# Recognition of a Cuniculiplasma thioesterase-domain protein by a helical minibinder

Target, a thioesterase domain-containing protein from Cuniculiplasma: MSPESRLRTLIESDNFMKNFKIEILSEKNGEVKLKIILEDRFMRMGDVVNGGIIAGLFDISGALSVFTIPDVFNAFTLSLNVTFLTPLTGDYCIITSRVNREGGRHAFIEMSIDDQSDNTVATAHGIWAISR

Starting binder, 70 residues: NLSERITRALQALQRRLWERLIEIDEEEEEDPGNEELDEEFAEVLAEFNAVSQELQIRQALAAAENGQPF

This is the structural model for those sequences.
């Protein structure tokens, strides 16, 4: 099964991830780039995306990048720390996740979200416990 | 000012703790089952999360003072 098919299957079967319209723009071992369609139900007062949605999108993107690592059976979020830089608005956003370290018992992920005008609106650090 | 200096100090600490967690994970891979490394990882992780949470609180307070919605 191709790597893209594996991540697509996970997105479509996961009870949380399937709530989002996710397009995989690129995927390689440990790095994932996604396009997320922004929906009205994600917005808070002022027509900006709720910070909780942004945190959830980082959790999704980080987990997907962990599952691009060979021989990962399961993964559990230990730490997800978000820095909000500017409000997220518009019709879609782009999330980029990169695994800084693979191997051992943990995955260390750095992530960013860009709006449709290529402005970085948030960044995150994440740590996942991995089972192999 | 003092608040900005504290924020910069916390950011530097966050980076060091992140790097230390990676170093411990590398050491654990080469010495599996080392209880001292497991303990150190847990302690550093707790500190990393606490520092990160403090930074998030400071960002939220700064945003509220500038009228930014988050």
């Amino acid at each position: 099964m191709s790597p893209e098919s594996r991540l697509r299957t996970l997105i479509e079967s996961d009870n949380f991830m399937k709530n989002f319209k996710i397009e995989i723009l690129s995927e390689k071992n440990g790095e994932v780039k996604l396009k997320i369609i922004l929906e009205d139900r994600f917005m808070r007062m002022g027509d900006v995306v709720n910070g909780g949605i942004i945190a959830g999108l980082f959790d999704i993107s980080g987990a997907l990048s962990v599952f691009t690592i060979p021989d990962v059976f399961n993964a559990f979020t230990l730490s997800l720390n978000v820095t909000f830089l500017t409000p997220l608005t518009g019709d879609y956003c782009i999330i980029t996740s990169r695994v800084n370290r693979e191997g051992g018992r943990h995955a260390f992920i750095e992530m960013s979200i860009d709006d449709q005008s290529d402005n970085t609106v948030a960044t995150a650090h994440g740590i996942w416990a991995i089972s192999r | 000012n003092l608040s900005e200096r504290i924020t910069r100090a916390l950011q530097a600490l966050q980076r060091r703790l992140w790097e230390r967690l990676i170093e411990i994970d590398e050491e654990e891979e080469e010495d599996p089952g080392n209880e001292e490394l497991d303990e150190e990882f847990a302690e550093v992780l707790a500190e990393f999360n606490a520092v990160s949470q403090e930074l998030q609180i400071r960002q939220a307070l700064a945003a509220a003072e500038n009228g930014q919605p988050f």

The site spanned several target strands and their adjoining loops. The binder's first helix lay against target F108 and H125–I127, with acidic residues facing R101 and R105. Its second helix ran from R105 and H106 along the L78–F84 strand, and its tail reached F84.

None of these binders was made or assayed; all structures and outcomes were computed. Each round was compared with the incumbent, the best design up to that point.

## Round 1

The binder was altered by I22Y, D25Q, Q56S and F70S, and its predicted grip loosened. The variant could not be placed reliably. Binder I22 had rested against target R101 and F108, D25 had bonded to R101 and H106, and F70 had touched F84. Several contacts were disturbed at once, so no single cause emerged.

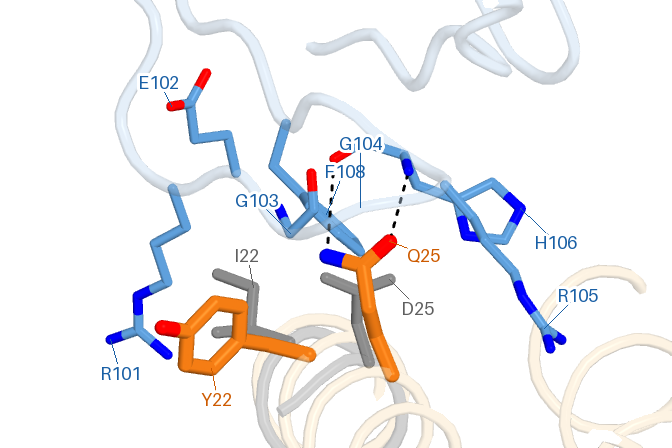
Binder changes D25Q and I22Y near target R101, H106 and F108, with old side chains gray, new ones orange and target residues blue. The close-ups each come from a single predicted structure, whose polar contacts are dashed; only those that persist from model to model count as bonds in the text.

## Round 2

According to the structural model, W18N with S52H decreased binding. No dependable pose resulted. Binder W18 had covered target F108 and H125–I127, a surface that a small, polar asparagine would probably leave exposed, although S52H also altered a hydrogen-bonding partner of target N81.

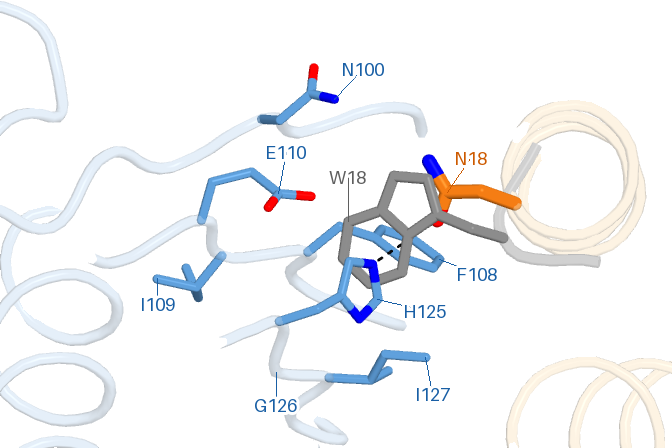
Binder change W18N near target F108, H125 and I127.

## Round 3

Between the incumbent and the W18Y, I22K, S52I variant, the prediction favored neither, so the incumbent stayed. Binder Y18 kept most of the aromatic contacts and hydrogen-bonded to target E110. K22 still lay against R101 and F108, plausibly through its hydrocarbon stem, while I52 touched N81 without serine's hydrogen bond.

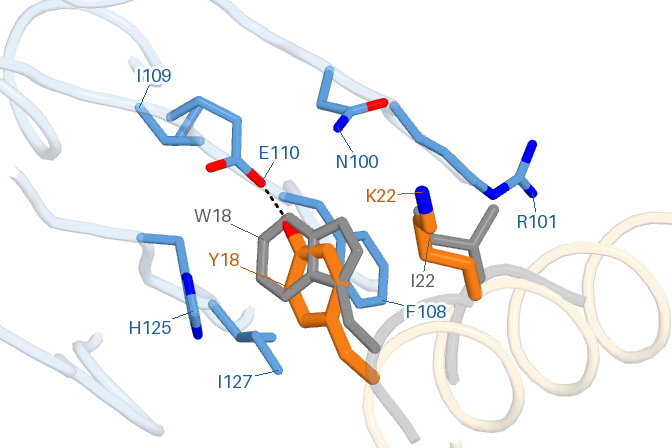
Binder changes W18Y and I22K near target R101, F108 and E110.

## Round 4

The D25E, E29A, F48L, N49R mutant was expected to bind much as the incumbent did, and was set aside. Binder positions 25 and 29 lost their salt bridges to target R101, but the longer E25 reached the backbone of R105 and H106, perhaps compensating. L48 only grazed I127, and R49 bonded to the L78 backbone instead of S79.

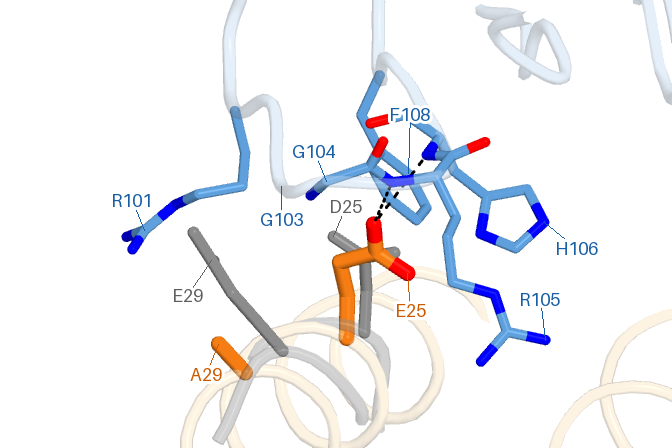
Binder changes D25E and E29A near target R101, R105 and H106.

## Round 5

Predicted affinity for E26D, E29K, F48Y and S52H together: essentially unaltered. Binder D26 kept the salt bridge to target R101, whereas K29 gave up its own. Y48 traded I127 contact for a hydrogen bond to N81, and H52 bonded to the V82 backbone. The incumbent stayed.

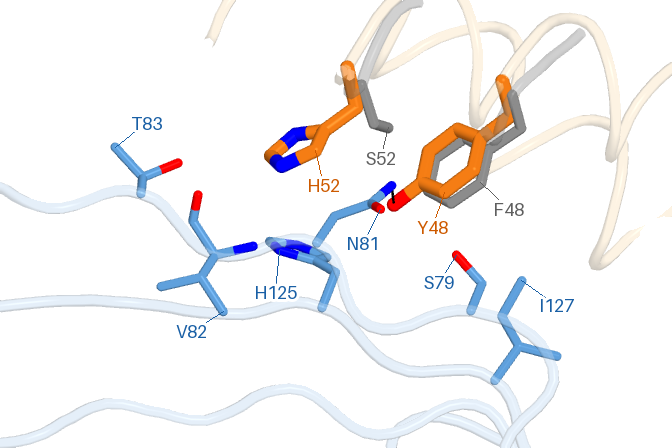
Binder changes F48Y and S52H near target N81, V82 and I127.

## Round 6

When introduced together, L21F, E26L, F48Y and Q56A impaired predicted binding. The pose became uncertain. Binder L26 could not form a salt bridge with target R101, and the bulkier F21 may have crowded F108. F48Y had been tolerated in round 5, making it a weaker suspect.

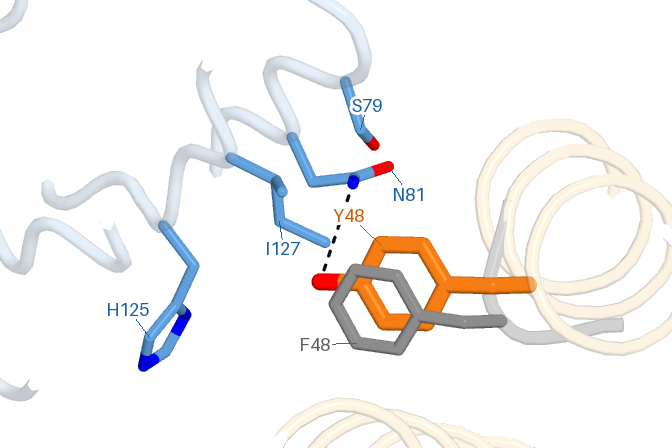
Binder change F48Y near target S79, N81 and I127.

## Round 7

D38K and N49Y left the modelled grip about as it was, and were not retained. Charge reversal at binder position 38 removed the salt bridge to target R105, and Y49 merely brushed S79–N81. Neither original polar contact seemed indispensable.

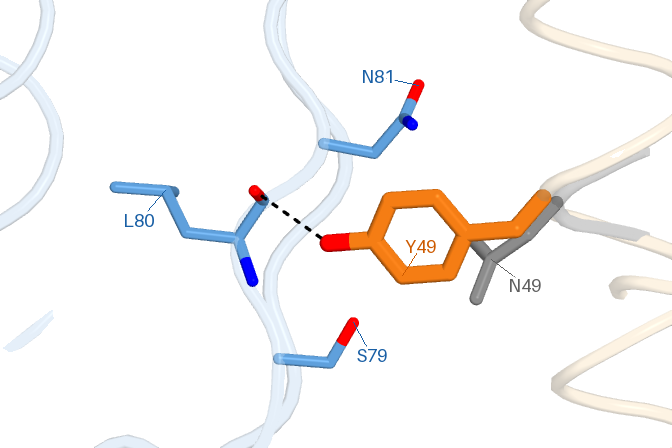
Binder change N49Y near target S79–N81, with the old binder overlaid on the new pose.

## Round 8

In the structural model, P69K with F70I left binding largely unaffected, and the incumbent stayed. Binder I70 still met target F84, suggesting that an aliphatic group could replace the ring. K69 made only glancing contact with R44 and P87.

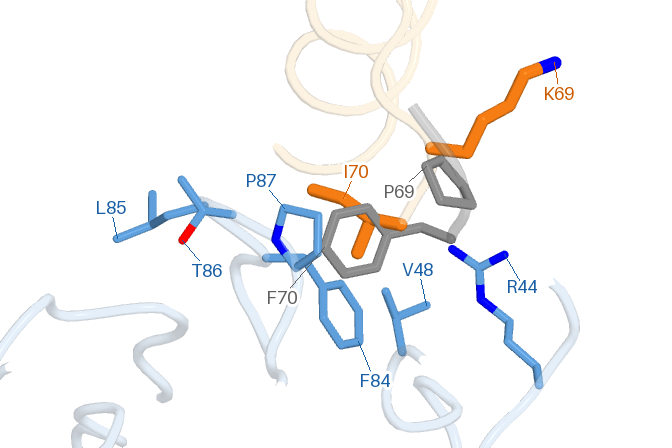
Binder changes F70I and P69K near target R44, F84 and P87.

## Round 9

Of the incumbent and the D25Q, F41Q, F48Q, S52Y variant, the better predicted binder was the incumbent. The variant had no trustworthy pose. Binder F41 had leaned on target H106 and F108, and F48 on I127. Replacing both rings with amides probably sacrificed nonpolar burial, though the other changes may have contributed.

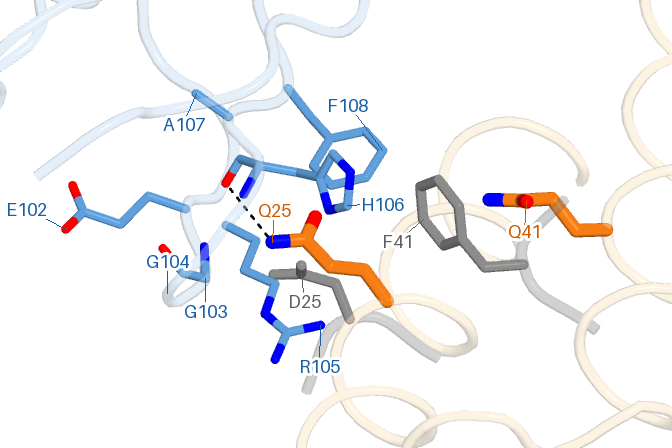
Binder changes D25Q and F41Q near target H106 and F108.

## Round 10

The Q14E, F70Y mutant was predicted to bind more avidly, and became the incumbent. Binder Q14 had made no lasting contact, whereas E14 hydrogen-bonded to target N81 and H125, both suitable donors for a carboxylate. Y70 kept F84 and added G51. Either change could have supplied the gain.

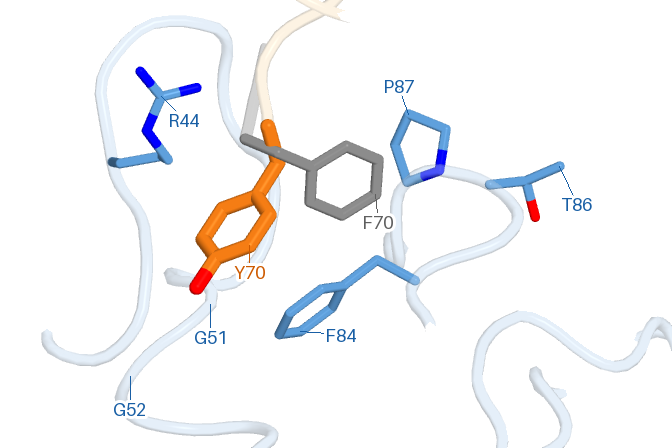
Binder change F70Y near target G51 and F84.

## Round 11

Predicted affinity for E28Q, E29D and P69H together: greatly improved. All three were carried forward. The shorter binder D29 kept the salt bridge to target R101, touched G103 and bonded to the G104 backbone. H69 moved from P87 to R44, while Q28 remained marginal. Binder Y70 left G51 but gained T86 and a bond to the L85 backbone. A closer fit at both ends was a plausible explanation.

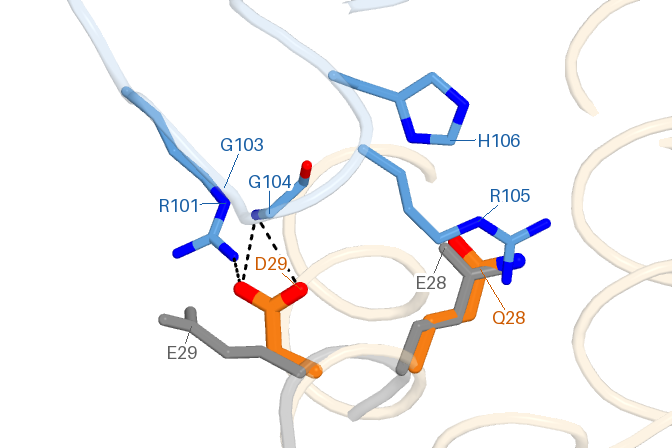
Binder changes E29D and E28Q near target R101 and G103–H106.

## Round 12

Introducing E4D, E26D and S52V impaired predicted binding. Binder position 4 made no steady contact, and V52 still touched target N81. D26 retained its salt bridge but lost close packing with R101, and binder Y70 lost its bond to L85. These small differences offered no firm explanation.

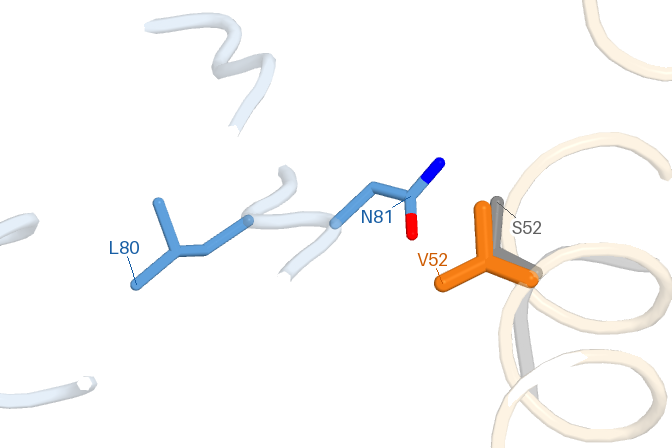
Binder change S52V near target L80 and N81.

## Round 13

The binder was altered by D25N, D38K and L45E, and its predicted grip loosened sharply. No reliable pose remained. Two acids that had paired with target R101 and R105 were gone, and a charge replaced the leucine facing L78. Since D38K had been tolerated earlier, the other two were likelier causes.

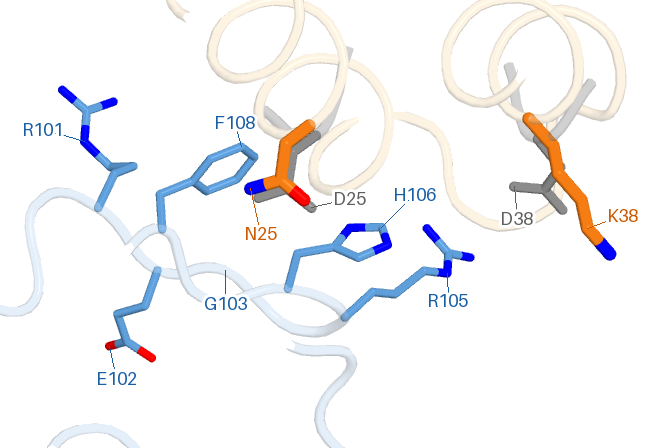
Binder changes D25N and D38K near target R101, R105 and H106.

## Round 14

According to the model, L45I, N49M, Q59M and Y70N greatly decreased binding. Binder I45 lost target L78, while M49 and M59 lost the amides' hydrogen bonds to the L78–F84 strand. N70 relinquished all of tyrosine's contacts with F84–P87. The damage appeared to be spread along the second helix and tail.

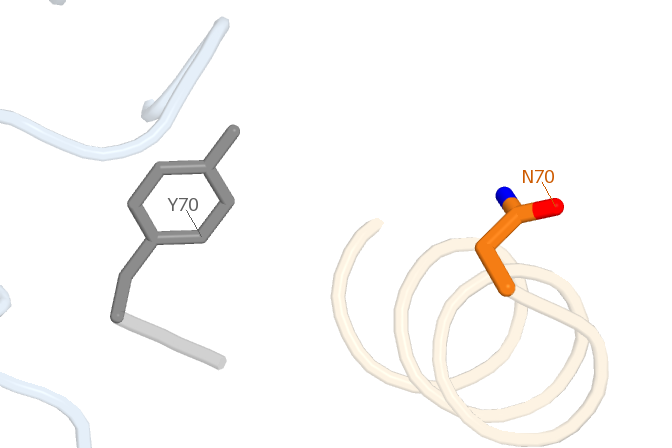
Binder change Y70N, with the old binder overlaid on the new pose and no target residue near enough to draw.

## Round 15

Of the incumbent and the A12G, L21A, F48L, S52V variant, the better predicted binder was the variant, which took over. Binder A21 still touched target F108, V52 touched N81, and G12 made no steady contact. L48 only skimmed S79 and I127, while N49 gained packing against S79. Smaller side chains may have eased the fit, but the contacts did not clearly explain the gain.

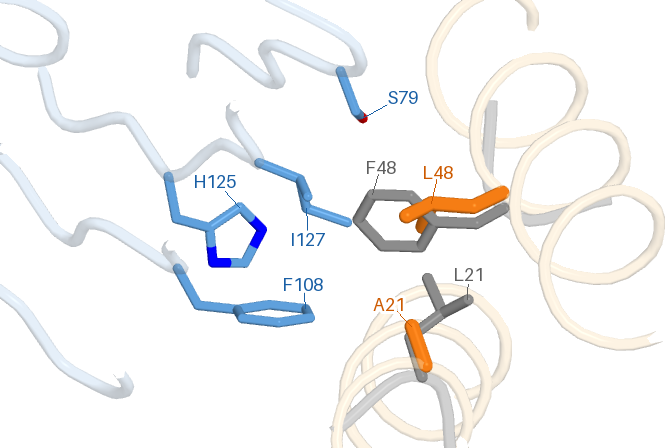
Binder changes F48L and L21A near target S79, F108 and I127.

## Round 16

The E26A, L45E, N49Q mutant was expected to bind far less avidly than the incumbent. Binder A26 lost the salt bridge to target R101, and Q49 lost S79 while still bonding to the L78 backbone. E45 still met L78, but a carboxylate against leucine was probably costly, as round 13 had also suggested.

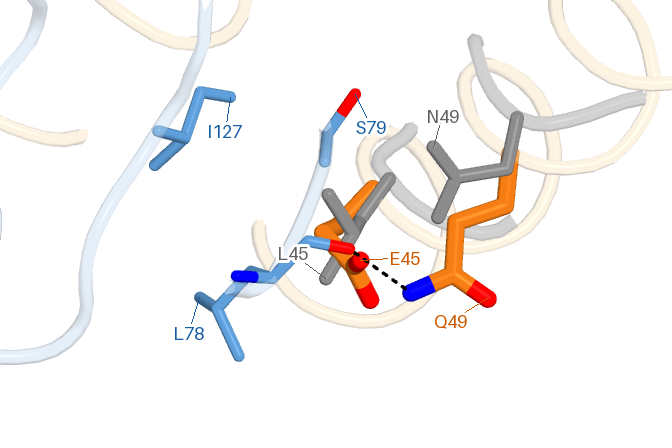
Binder changes N49Q and L45E near target L78 and S79.

## Round 17

Predicted affinity for D25S with E26D: essentially unaltered. Binder S25 lost the salt bridge to target R101 but kept the H106 hydrogen bond and F108 contact. D26 still paired with R101. Charge at position 25 thus seemed dispensable, and the incumbent stayed.

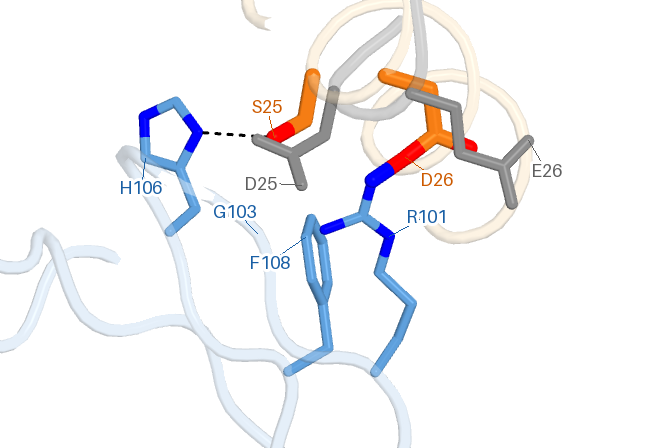
Binder changes D25S and E26D near target R101, H106 and F108.

## Round 18

When introduced together, W18Y and D25S had little effect on predicted binding, and were not kept. Binder Y18 covered the same target residues as tryptophan and added a bond to the G126 backbone, supporting the idea that either ring sufficed. S25 again held H106.

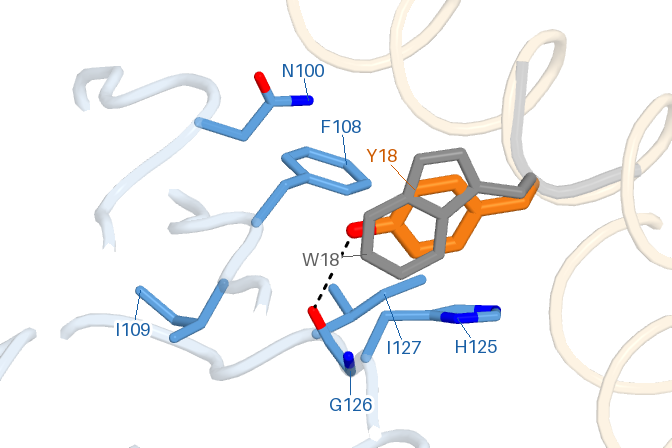
Binder change W18Y near target F108 and H125–I127.

## Round 19

The binder was altered by E14P and D25N, and its predicted grip weakened greatly. Binder P14 lost the hydrogen bonds to target N81 and H125, and proline may have distorted the helix. N25 kept H106 but lost the R101 salt bridge, as did binder D29. Because serine had been tolerated at 25, lost charge there was unlikely to be the whole explanation.

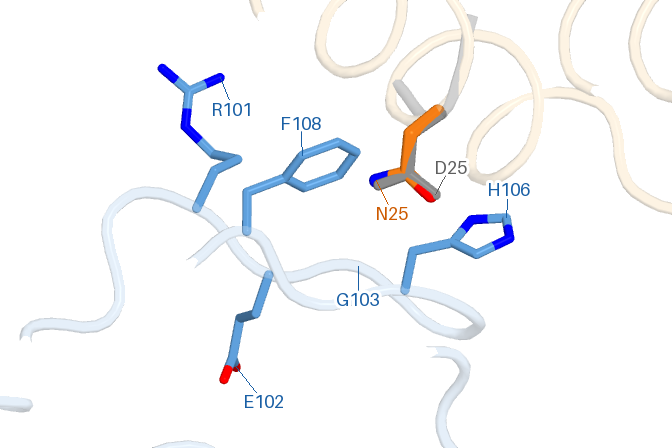
Binder change D25N near target R101, H106 and F108.

## The resulting design

The best design came from round 15 and combined the changes of rounds 10, 11 and 15. It was predicted to bind far better than the starting binder, with a confidently modelled interface.

Final sequence: NLSERITRALQGLERRLWERAIEIDEEQDEDPGNEELDEEFAEVLAELNAVVQELQIRQALAAAENGQHY

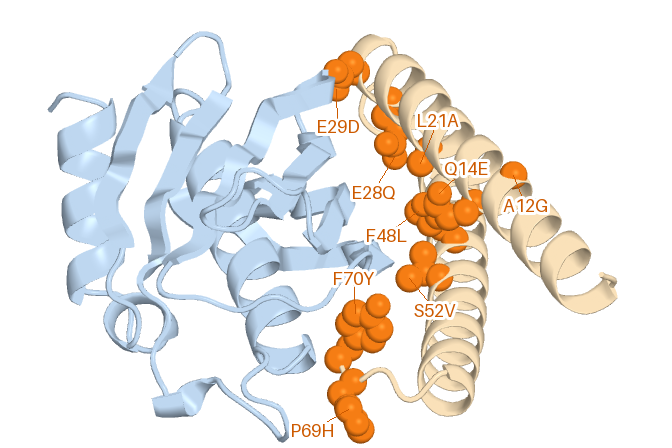
The final complex, with the target pale blue, the binder pale orange and side chains that differ from the start as orange spheres.

## What the target favored

Because changes always came in groups, these preferences were inferences. On the first helix, the predictions favored tryptophan or tyrosine at binder position 18, over target F108 and H125–I127, and glutamate at 14, facing N81 and H125. They favored acids at 26 and 29 beside R101, with D29 also reaching the G104 backbone. Position 25 accepted aspartate, glutamate or serine as a partner for H106.

On the second helix, the predictions favored leucine at binder position 45 against target L78, with F41 against H106 and the amides N49 and Q59 bonding to the L78–F84 strand. Bulk was unnecessary at 21 and 48. In the tail, they favored tyrosine at 70 over F84 and T86, accompanied by H69 against R44.

The substitutions to avoid were those seen only in designs predicted to bind worse, notably asparagine or glutamine at 25, nonpolar residues at 26, glutamate or isoleucine at 45, proline at 14, and small polar residues at 18 or 70.